Side-chain swaps in a minibinder against an SDR oxidoreductase

The target was an SDR family NAD(P)-dependent oxidoreductase from Actinomycetes.

Target sequence: MFGIRHALPVMIERGGGAIINTMTSEVWLGEDVRVGYQTAKSGLIGLSRHTATRGGRHGVRCNLVAPGFTLTGSAVLNTTKEYRAQMLSEVRSTRLGAPEDTAALIAFLMSDDGAWINGQTILIDGGANLH

Starting binder sequence: MEDDELRAVRFRLPRGDLSEDDYLILFDRVDNPDELELYRAIVKGVLEHLRGRVRHVTFRFDDDGLELEIEI

The two are predicted to dock like this:
């Protein structure tokens, strides 16, 4: 009984809400982020757009968030400084991402502050990928 | 497999952080420890940002990834 299709009718009945999906499966293993985004992206983008289309007039918003390479304690322990320097060279920022960057965006999108954002795919990757 | 959709666990939370049991239930099928740490940190950060602004948040992890729902 799970998945975005099963949640939407319940949320409509409850009078609305906000859904955020993430594409985090390749974010921090050193894989090519652009390849990972392309492989997973079309299915989740389509689902998020469909959900926004069906739910929007009933007060349900749905957006997709795609983090780039994100530093956790585990990522620091499991990568070399040379690898992290390469990742840094690929972003348009002075630093690599932190989980707090993604959390802040998600919280914003889910709150009333994000009320006019629906059906969007938002890369939060320091500008590593421009689309 | 018969339980492909069961990674999605719907539960209600108070305004505090998830318990360790809640995290284990939510992410029981996440095998990559780096991915697990990222998801936990994201959930913790979302709760911190939403504290005092919402009464309940529901988290679900399923085949589509981490999904968050709020009740304001």
């Amino acid at each position: 009984m799970f998945g975005i299709r099963h949640a939407l009718p319940v949320m409509i009945e409850r009078g609305g809400g906000a859904i955020i999906n993430t594409m985090t499966s390749e974010v921090w293993l050193g894989e090519d982020v652009r390849v990972g985004y392309q492989t997973a992206k079309s299915g989740l983008i389509g689902l998020s757009r469909h959900t926004a289309t069906r739910g929007g007039r009933h007060g349900v918003r749905c957006n997709l968030v795609a983090p780039g390479f994100t530093l956790t304690g585990s990522a620091v322990l499991n990568t070399t400084k040379e690898y992290r320097a390469q990742m840094l060279s690929e972003v348009r920022s002075t630093r690599l991402g932190a989980p707090e960057d993604t959390a802040a965006l998600i919280a914003f999108l889910m709150s009333d502050d994000g009320a006019w954002i629906n059906g969007q795919t938002i890369l939060i990757d320091g500008g590593a990928n421009l689309h | 497999m018969e339980d492909d959709e069961l990674r999605a666990v719907r539960f209600r939370l108070p305004r505090g952080d998830l318990s360790e049991d809640d995290y284990l239930i939510l992410f029981d099928r996440v095998d990559n420890p780096d991915e697990l740490e990222l998801y936990r940190a994201i959930v913790k950060g979302v709760l911190e940002h939403l504290r005092g602004r919402v009464r309940h948040v529901t988290f679900r992890f399923d085949d589509d990834g981490l999904e968050l729902e709020i009740e304001i």

All structures and binding effects described here were computed rather than measured.

Design 1. The starting binder, the first reference, received Arg53→Glu and Glu67→Gln. Loop residue Arg53 had made polar contacts with target Ser111 and Asp113, while Glu67, in strand 3, lay against target Ile19. With these swaps, the binder was predicted to hold the target about as firmly, and the reference stayed. Glu53 had no lasting partner and Gln67 met target Asn21. Either the arginine mattered little or the effects cancelled.

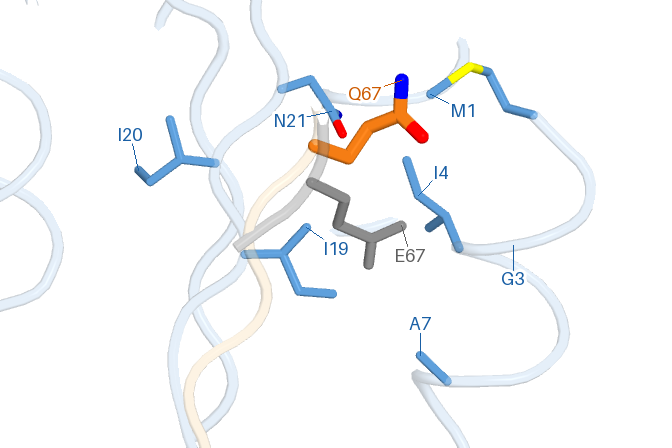
Glu67→Gln near target Ile4, Ile19 and Asn21, with the old side chain gray, the new one orange and target residues blue. In every panel, a dashed line is a polar contact in that particular model; the text counts only contacts that most of the models share.

Design 2. Gly65→Ile accompanied Glu67→Gln in strand 3, where the glycine had grazed target Thr22 and the glutamate touched target Ile19. Once both were made, the modelled interaction was strengthened, and this became the reference. Ile65 rested on target Asn21 and Leu44, while Gln67 contacted target Ile4 and Ile19 and hydrogen-bonded to Asn21. Added nonpolar packing and a neutral amide probably suited this largely hydrophobic patch, though neither swap was tested alone.

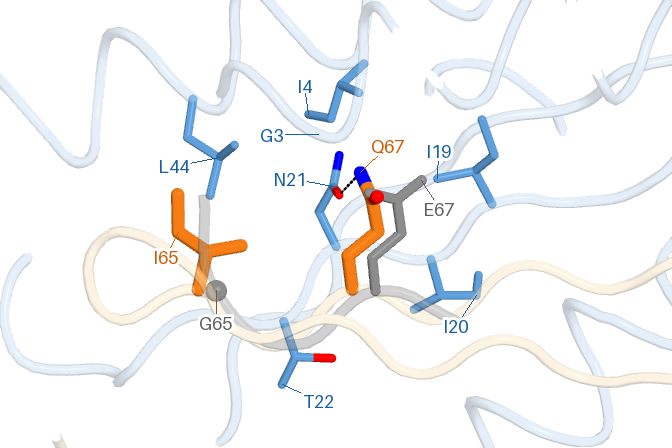
Gly65→Ile and Glu67→Gln beside target Ile4, Ile19, Asn21 and Leu44.

Design 3. Val54→Arg changed a loop residue without lasting target contacts, and Leu68→Ile changed a strand 3 residue lying against target Ile106 and Met110. The predicted complex was likely tighter, and both swaps were kept. Arg54 found no partner, and Ile68 retained the leucine's contacts, including a backbone hydrogen bond to target Ile20. The contacts did not explain the gain.

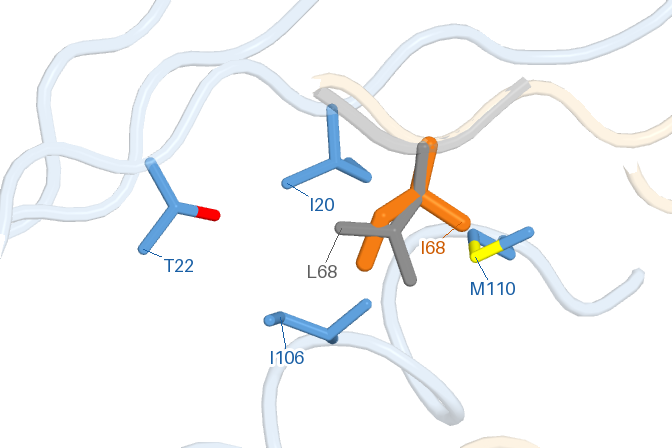
Leu68→Ile among target Ile20, Ile106 and Met110.

Design 4. Ile42→Ala and Gly45→Arg altered helix 2, where Ile42 had rested on target Thr102 and Gly45 brushed target Ala103. This form was predicted to perform worse than the reference and was dropped. Both new residues touched target Ala103, and Arg45 also reached target Ala104. Lost hydrophobic bulk or crowding by arginine could have been responsible.

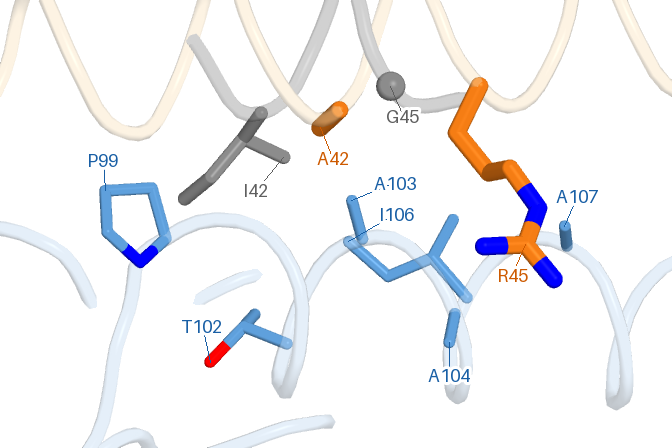
Ile42→Ala and Gly45→Arg facing target Thr102, Ala103 and Ala104.

Design 5. Asp63→Glu, at a loop position with no regular partner, was paired with Glu71→Val in strand 3. Glu71 had touched target Met11 and formed a salt bridge with target Arg14. With these swaps, the modelled binder held on about as firmly, and neither was kept. Glu63 remained free and Val71 leaned on target Arg14, suggesting that the salt bridge was dispensable.

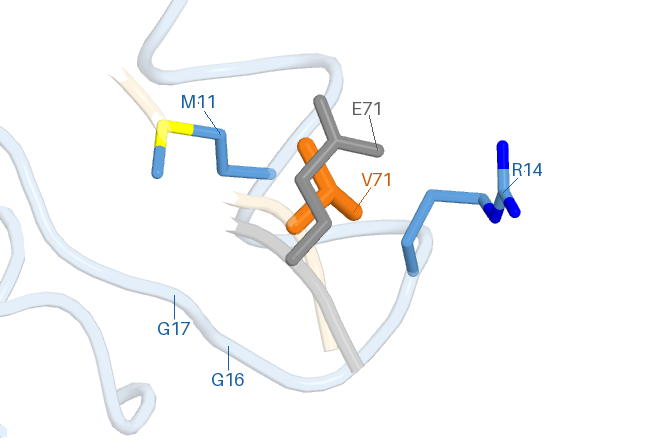
Glu71→Val near target Met11 and Arg14.

Design 6. Leu50→Glu in helix 2 and Arg55→Lys in the following loop replaced residues that had skimmed target Met110 and Asp112, respectively. Once they were made, the computed interaction was undermined, so the reference stood. Glu50 lay against target Met110, and Lys55 had no lasting contact. Placing a carboxylate beside a nonpolar side chain may have been costly.

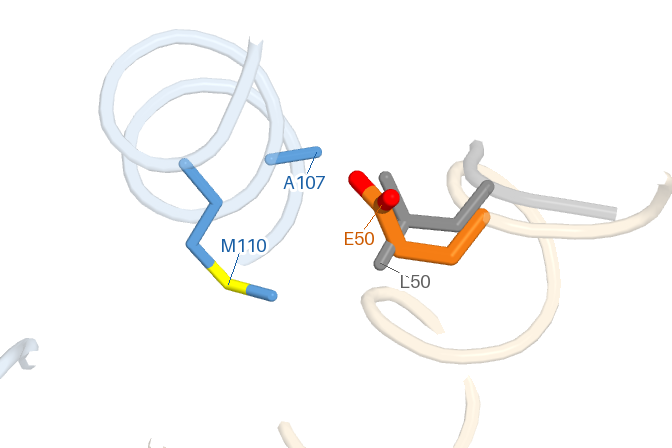
Leu50→Glu beside target Ala107 and Met110.

Design 7. Leu66→Trp enlarged a strand 3 residue whose backbone was hydrogen-bonded to that of target Thr22. The modelled complex was likely looser, and the swap was discarded. Trp66 kept the bond and pressed against target Thr22 and Thr24, while contacts shifted around binder Asp34 and Glu37. The large ring perhaps disturbed the seating of helix 2.

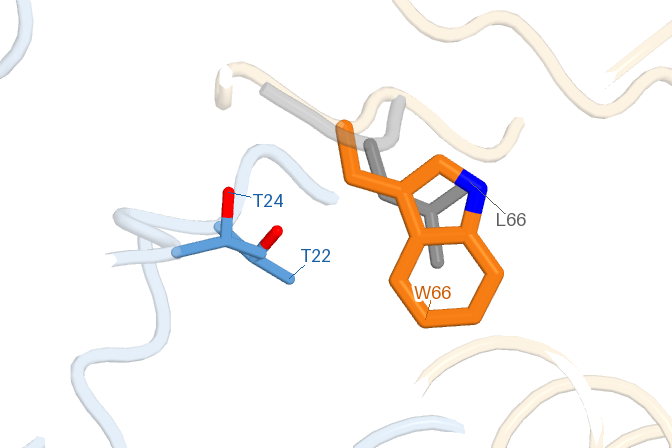
Leu66→Trp beside target Thr22 and Thr24.

Design 8. Glu35→Tyr and Asp64→Tyr replaced two acids. Glu35, in helix 2, had sat against the like-charged target Glu26, and loop residue Asp64 had lightly touched target residues 22 to 24. This form performed far worse in the prediction and was set aside. Tyr35 met target Glu26 and Val27, Tyr64 found no partner, and the binder shifted, losing Asp34's contacts with target Ser74 and Asn78. The added bulk probably outweighed any relief of charge repulsion.

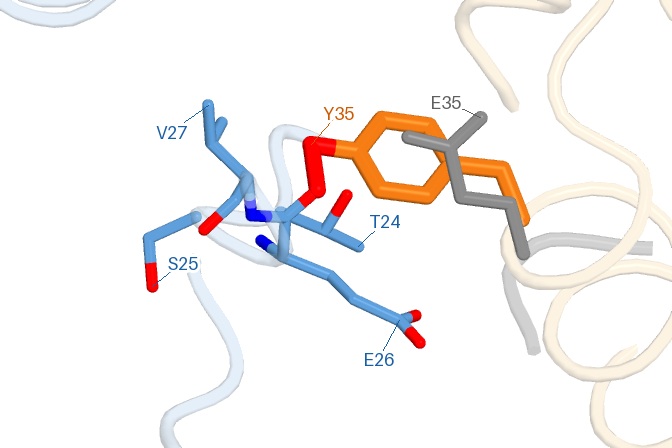
Glu35→Tyr near target Glu26 and Val27.

Design 9. Gly45→Glu, Leu50→His and Leu66→Ile came together. The two helix residues had brushed target Ala103 and Met110, and Leu66 had paired with the backbone of target Thr22. With all three, the binder was predicted to hold less firmly, and none was retained. Glu45 touched target Ala103 and Ala107, His50 met target Ser111, and Ile66 reached target Thr24. Binder Asp34 lost its hydrogen bond to target Asn78, which may have contributed.

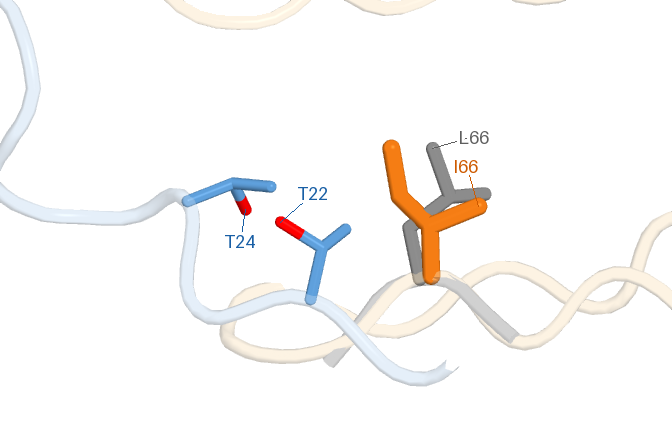
Leu66→Ile beside target Thr22 and Thr24.

Design 10. Gly45→Glu was made alone, at the helix position just within reach of target Ala103. The predicted interaction was essentially preserved, and the reference remained. Glu45 contacted target Ala103 and Glu100, where repulsion may have offset the added packing. This pointed to positions 50 and 66, or the combination, as the trouble in design 9.

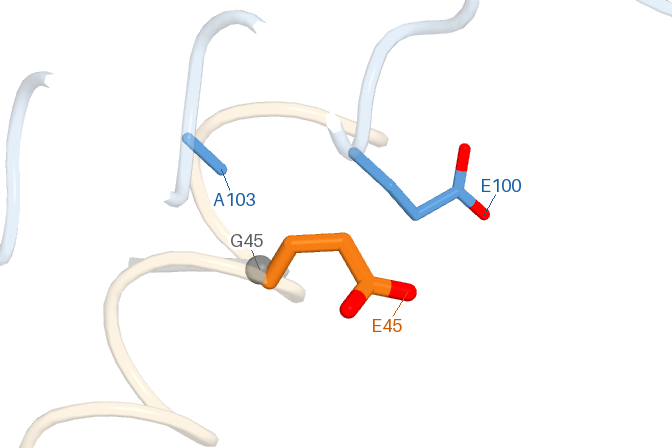
Gly45→Glu facing target Glu100 and Ala103.

Design 11. Glu5→Pro changed a loop residue without a target partner, Arg10→Leu removed a strand 1 charge near target Arg14, and Leu66→Asn altered the residue paired with target Thr22. The predicted complex was likely far looser, and the swaps were rejected. The binder could not be placed reliably, so its contacts offered no explanation. A polar residue at 66 might have destabilized strand 3, but the other swaps could not be excluded.

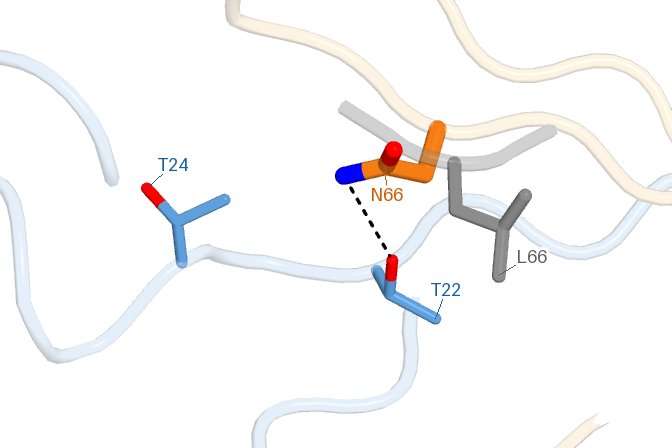
Leu66→Asn with target Thr22 and Thr24.

Design 12. Arg10→Met, near target Arg14, was combined with Ala41→Gly in helix 2 and Ile70→Ala in strand 3. Ala41 had touched target Pro99, and Ile70 target Ala18 and Met110. This form was computed to perform on a par with the reference and was not adopted. Met10 made no lasting contact and Gly41 only grazed the proline, while Ala70 still touched target Met110 and kept a backbone bond to target Ala18. That pairing may have mattered more than side-chain size.

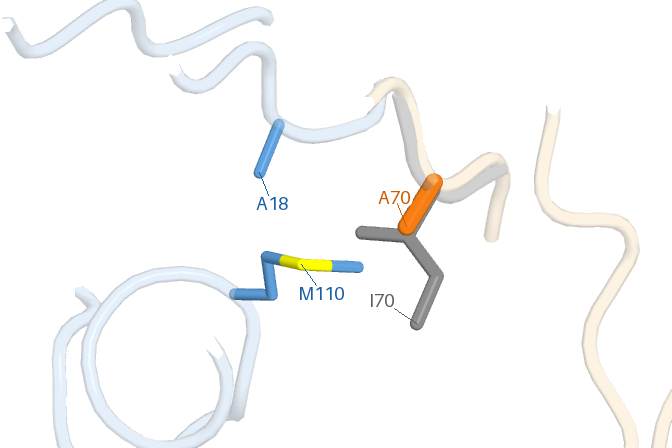
Ile70→Ala beside target Ala18 and Met110.

Design 13. Glu5→Asp, in a loop without target contact at that position, accompanied Ile68→Asn. Ile68 had paired with target Ile20 and nestled against target Ile106 and Met110. With these swaps, the modelled binder held far less firmly, and both were dropped. The binder moved, and neither new residue kept a target contact. An amide was probably a poor match for the hydrophobic patch facing position 68.

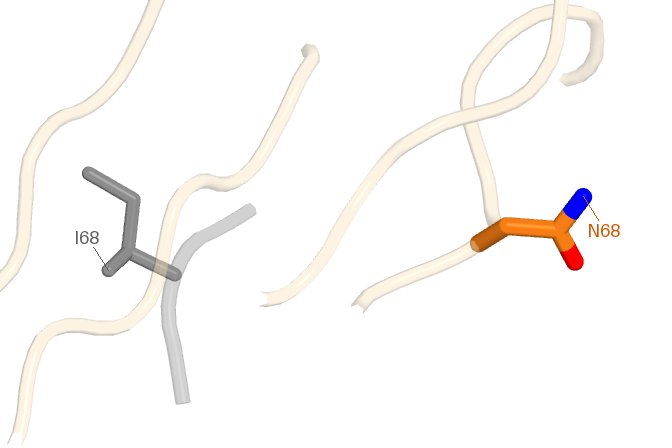
Ile68→Asn, with the reference binder superimposed on this design and no target residues drawn.

Design 14. Pro14→Asp and Ile72→Pro changed loop residues, while Ile68→Val shortened the side chain facing target Ile106 and Met110. Pro14 had lacked a partner, and Ile72 had skimmed target Gly15 and Gly16. Once these were made, the predicted interaction was strengthened, giving a new reference. Asp14 stayed free, Val68 kept the isoleucine's contacts, and Pro72 settled on target Gly16. Binder Ile42 and Leu50 also reached target Pro99 and Ala107, suggesting closer seating of helix 2, though no single swap could be credited.

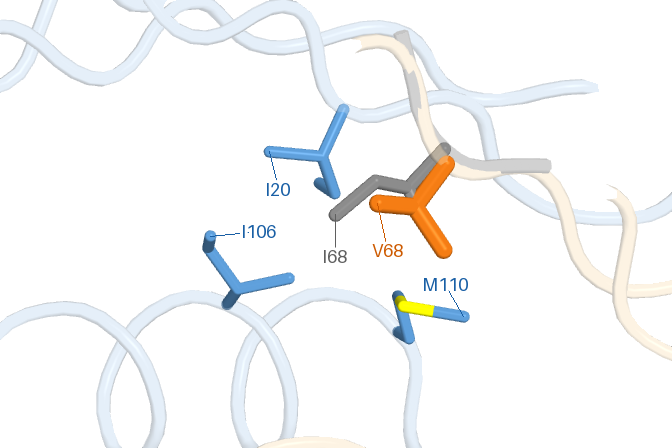
Ile68→Val among target Ile20, Ile106 and Met110.

Design 15. Glu71→Ser replaced the strand 3 residue salt-bridged to target Arg14. The computed complex was likely tighter, and the swap was carried forward. Ser71 touched target Met11, and binder Phe61 gained contact with target Thr24. Since valine had brought no gain in design 5, albeit with another swap, serine's small size or polarity may have mattered more than losing the charge.

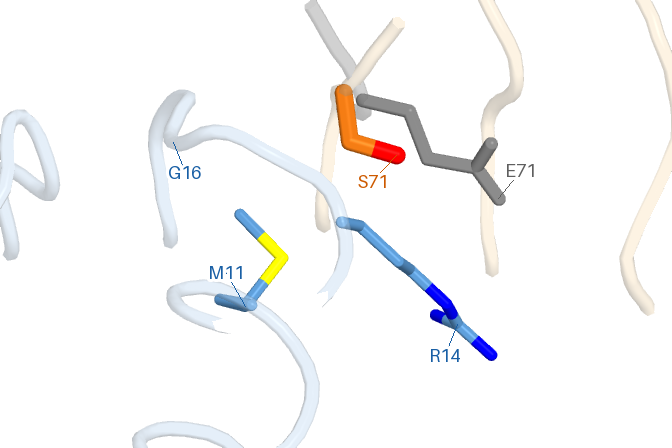
Glu71→Ser near target Met11 and Arg14.

Design 16. Asp4→Val and Glu37→Tyr replaced two hydrogen-bonding acids. Loop residue Asp4 had bonded to the backbone of target Gly3, while Glu37, in helix 2, lay on target Thr72 and bonded to target Gly73 and Ser74. This form was predicted to perform far worse and was discarded. No dependable binding arrangement emerged. One or both carboxylates probably served as anchors that the replacements could not supply.

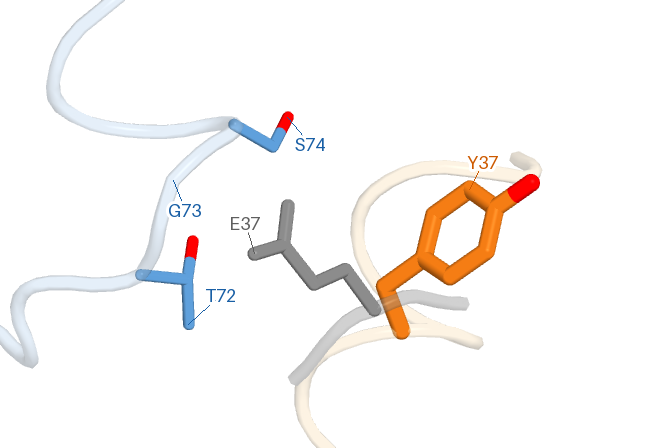
Glu37→Tyr with target Thr72, Gly73 and Ser74.

Design 15 was the best overall, predicted to bind far better than the start and with a confidently modelled interface. It carried Pro14→Asp, Val54→Arg, Gly65→Ile, Glu67→Gln, Leu68→Val, Glu71→Ser and Ile72→Pro.

Final binder sequence: MEDDELRAVRFRLDRGDLSEDDYLILFDRVDNPDELELYRAIVKGVLEHLRGRRRHVTFRFDDDILQVEISP

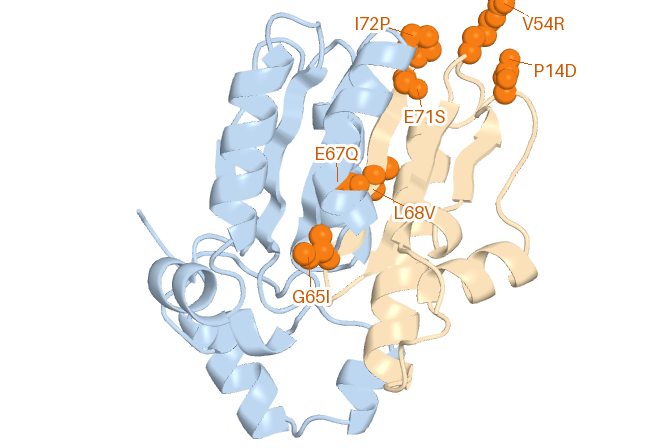
The final complex, with the target pale blue, the binder pale orange and side chains that differ from the start as orange spheres.

For this target, the predictions favored a binder strand whose positions 66, 68 and 70 paired with the backbones of target Thr22, Ile20 and Ala18. Along it they favored hydrophobic Ile65 together with the amide of Gln67, leucine at 66, a compact branched nonpolar residue at 68 and a small serine at 71. On helix 2, they favored keeping nonpolar Leu38, Ile42, Val46 and Leu50 against target residues 99 to 110, with acidic Asp34 and Glu37 hydrogen-bonding around target Ser74.

Tryptophan at binder position 66 was disfavored on its own. The other warnings came from combined swaps: asparagine at 66 or 68, polar residues at 50, alanine at 42 with arginine at 45, tyrosines at 35 and 64, and loss of the acids at 4 and 37.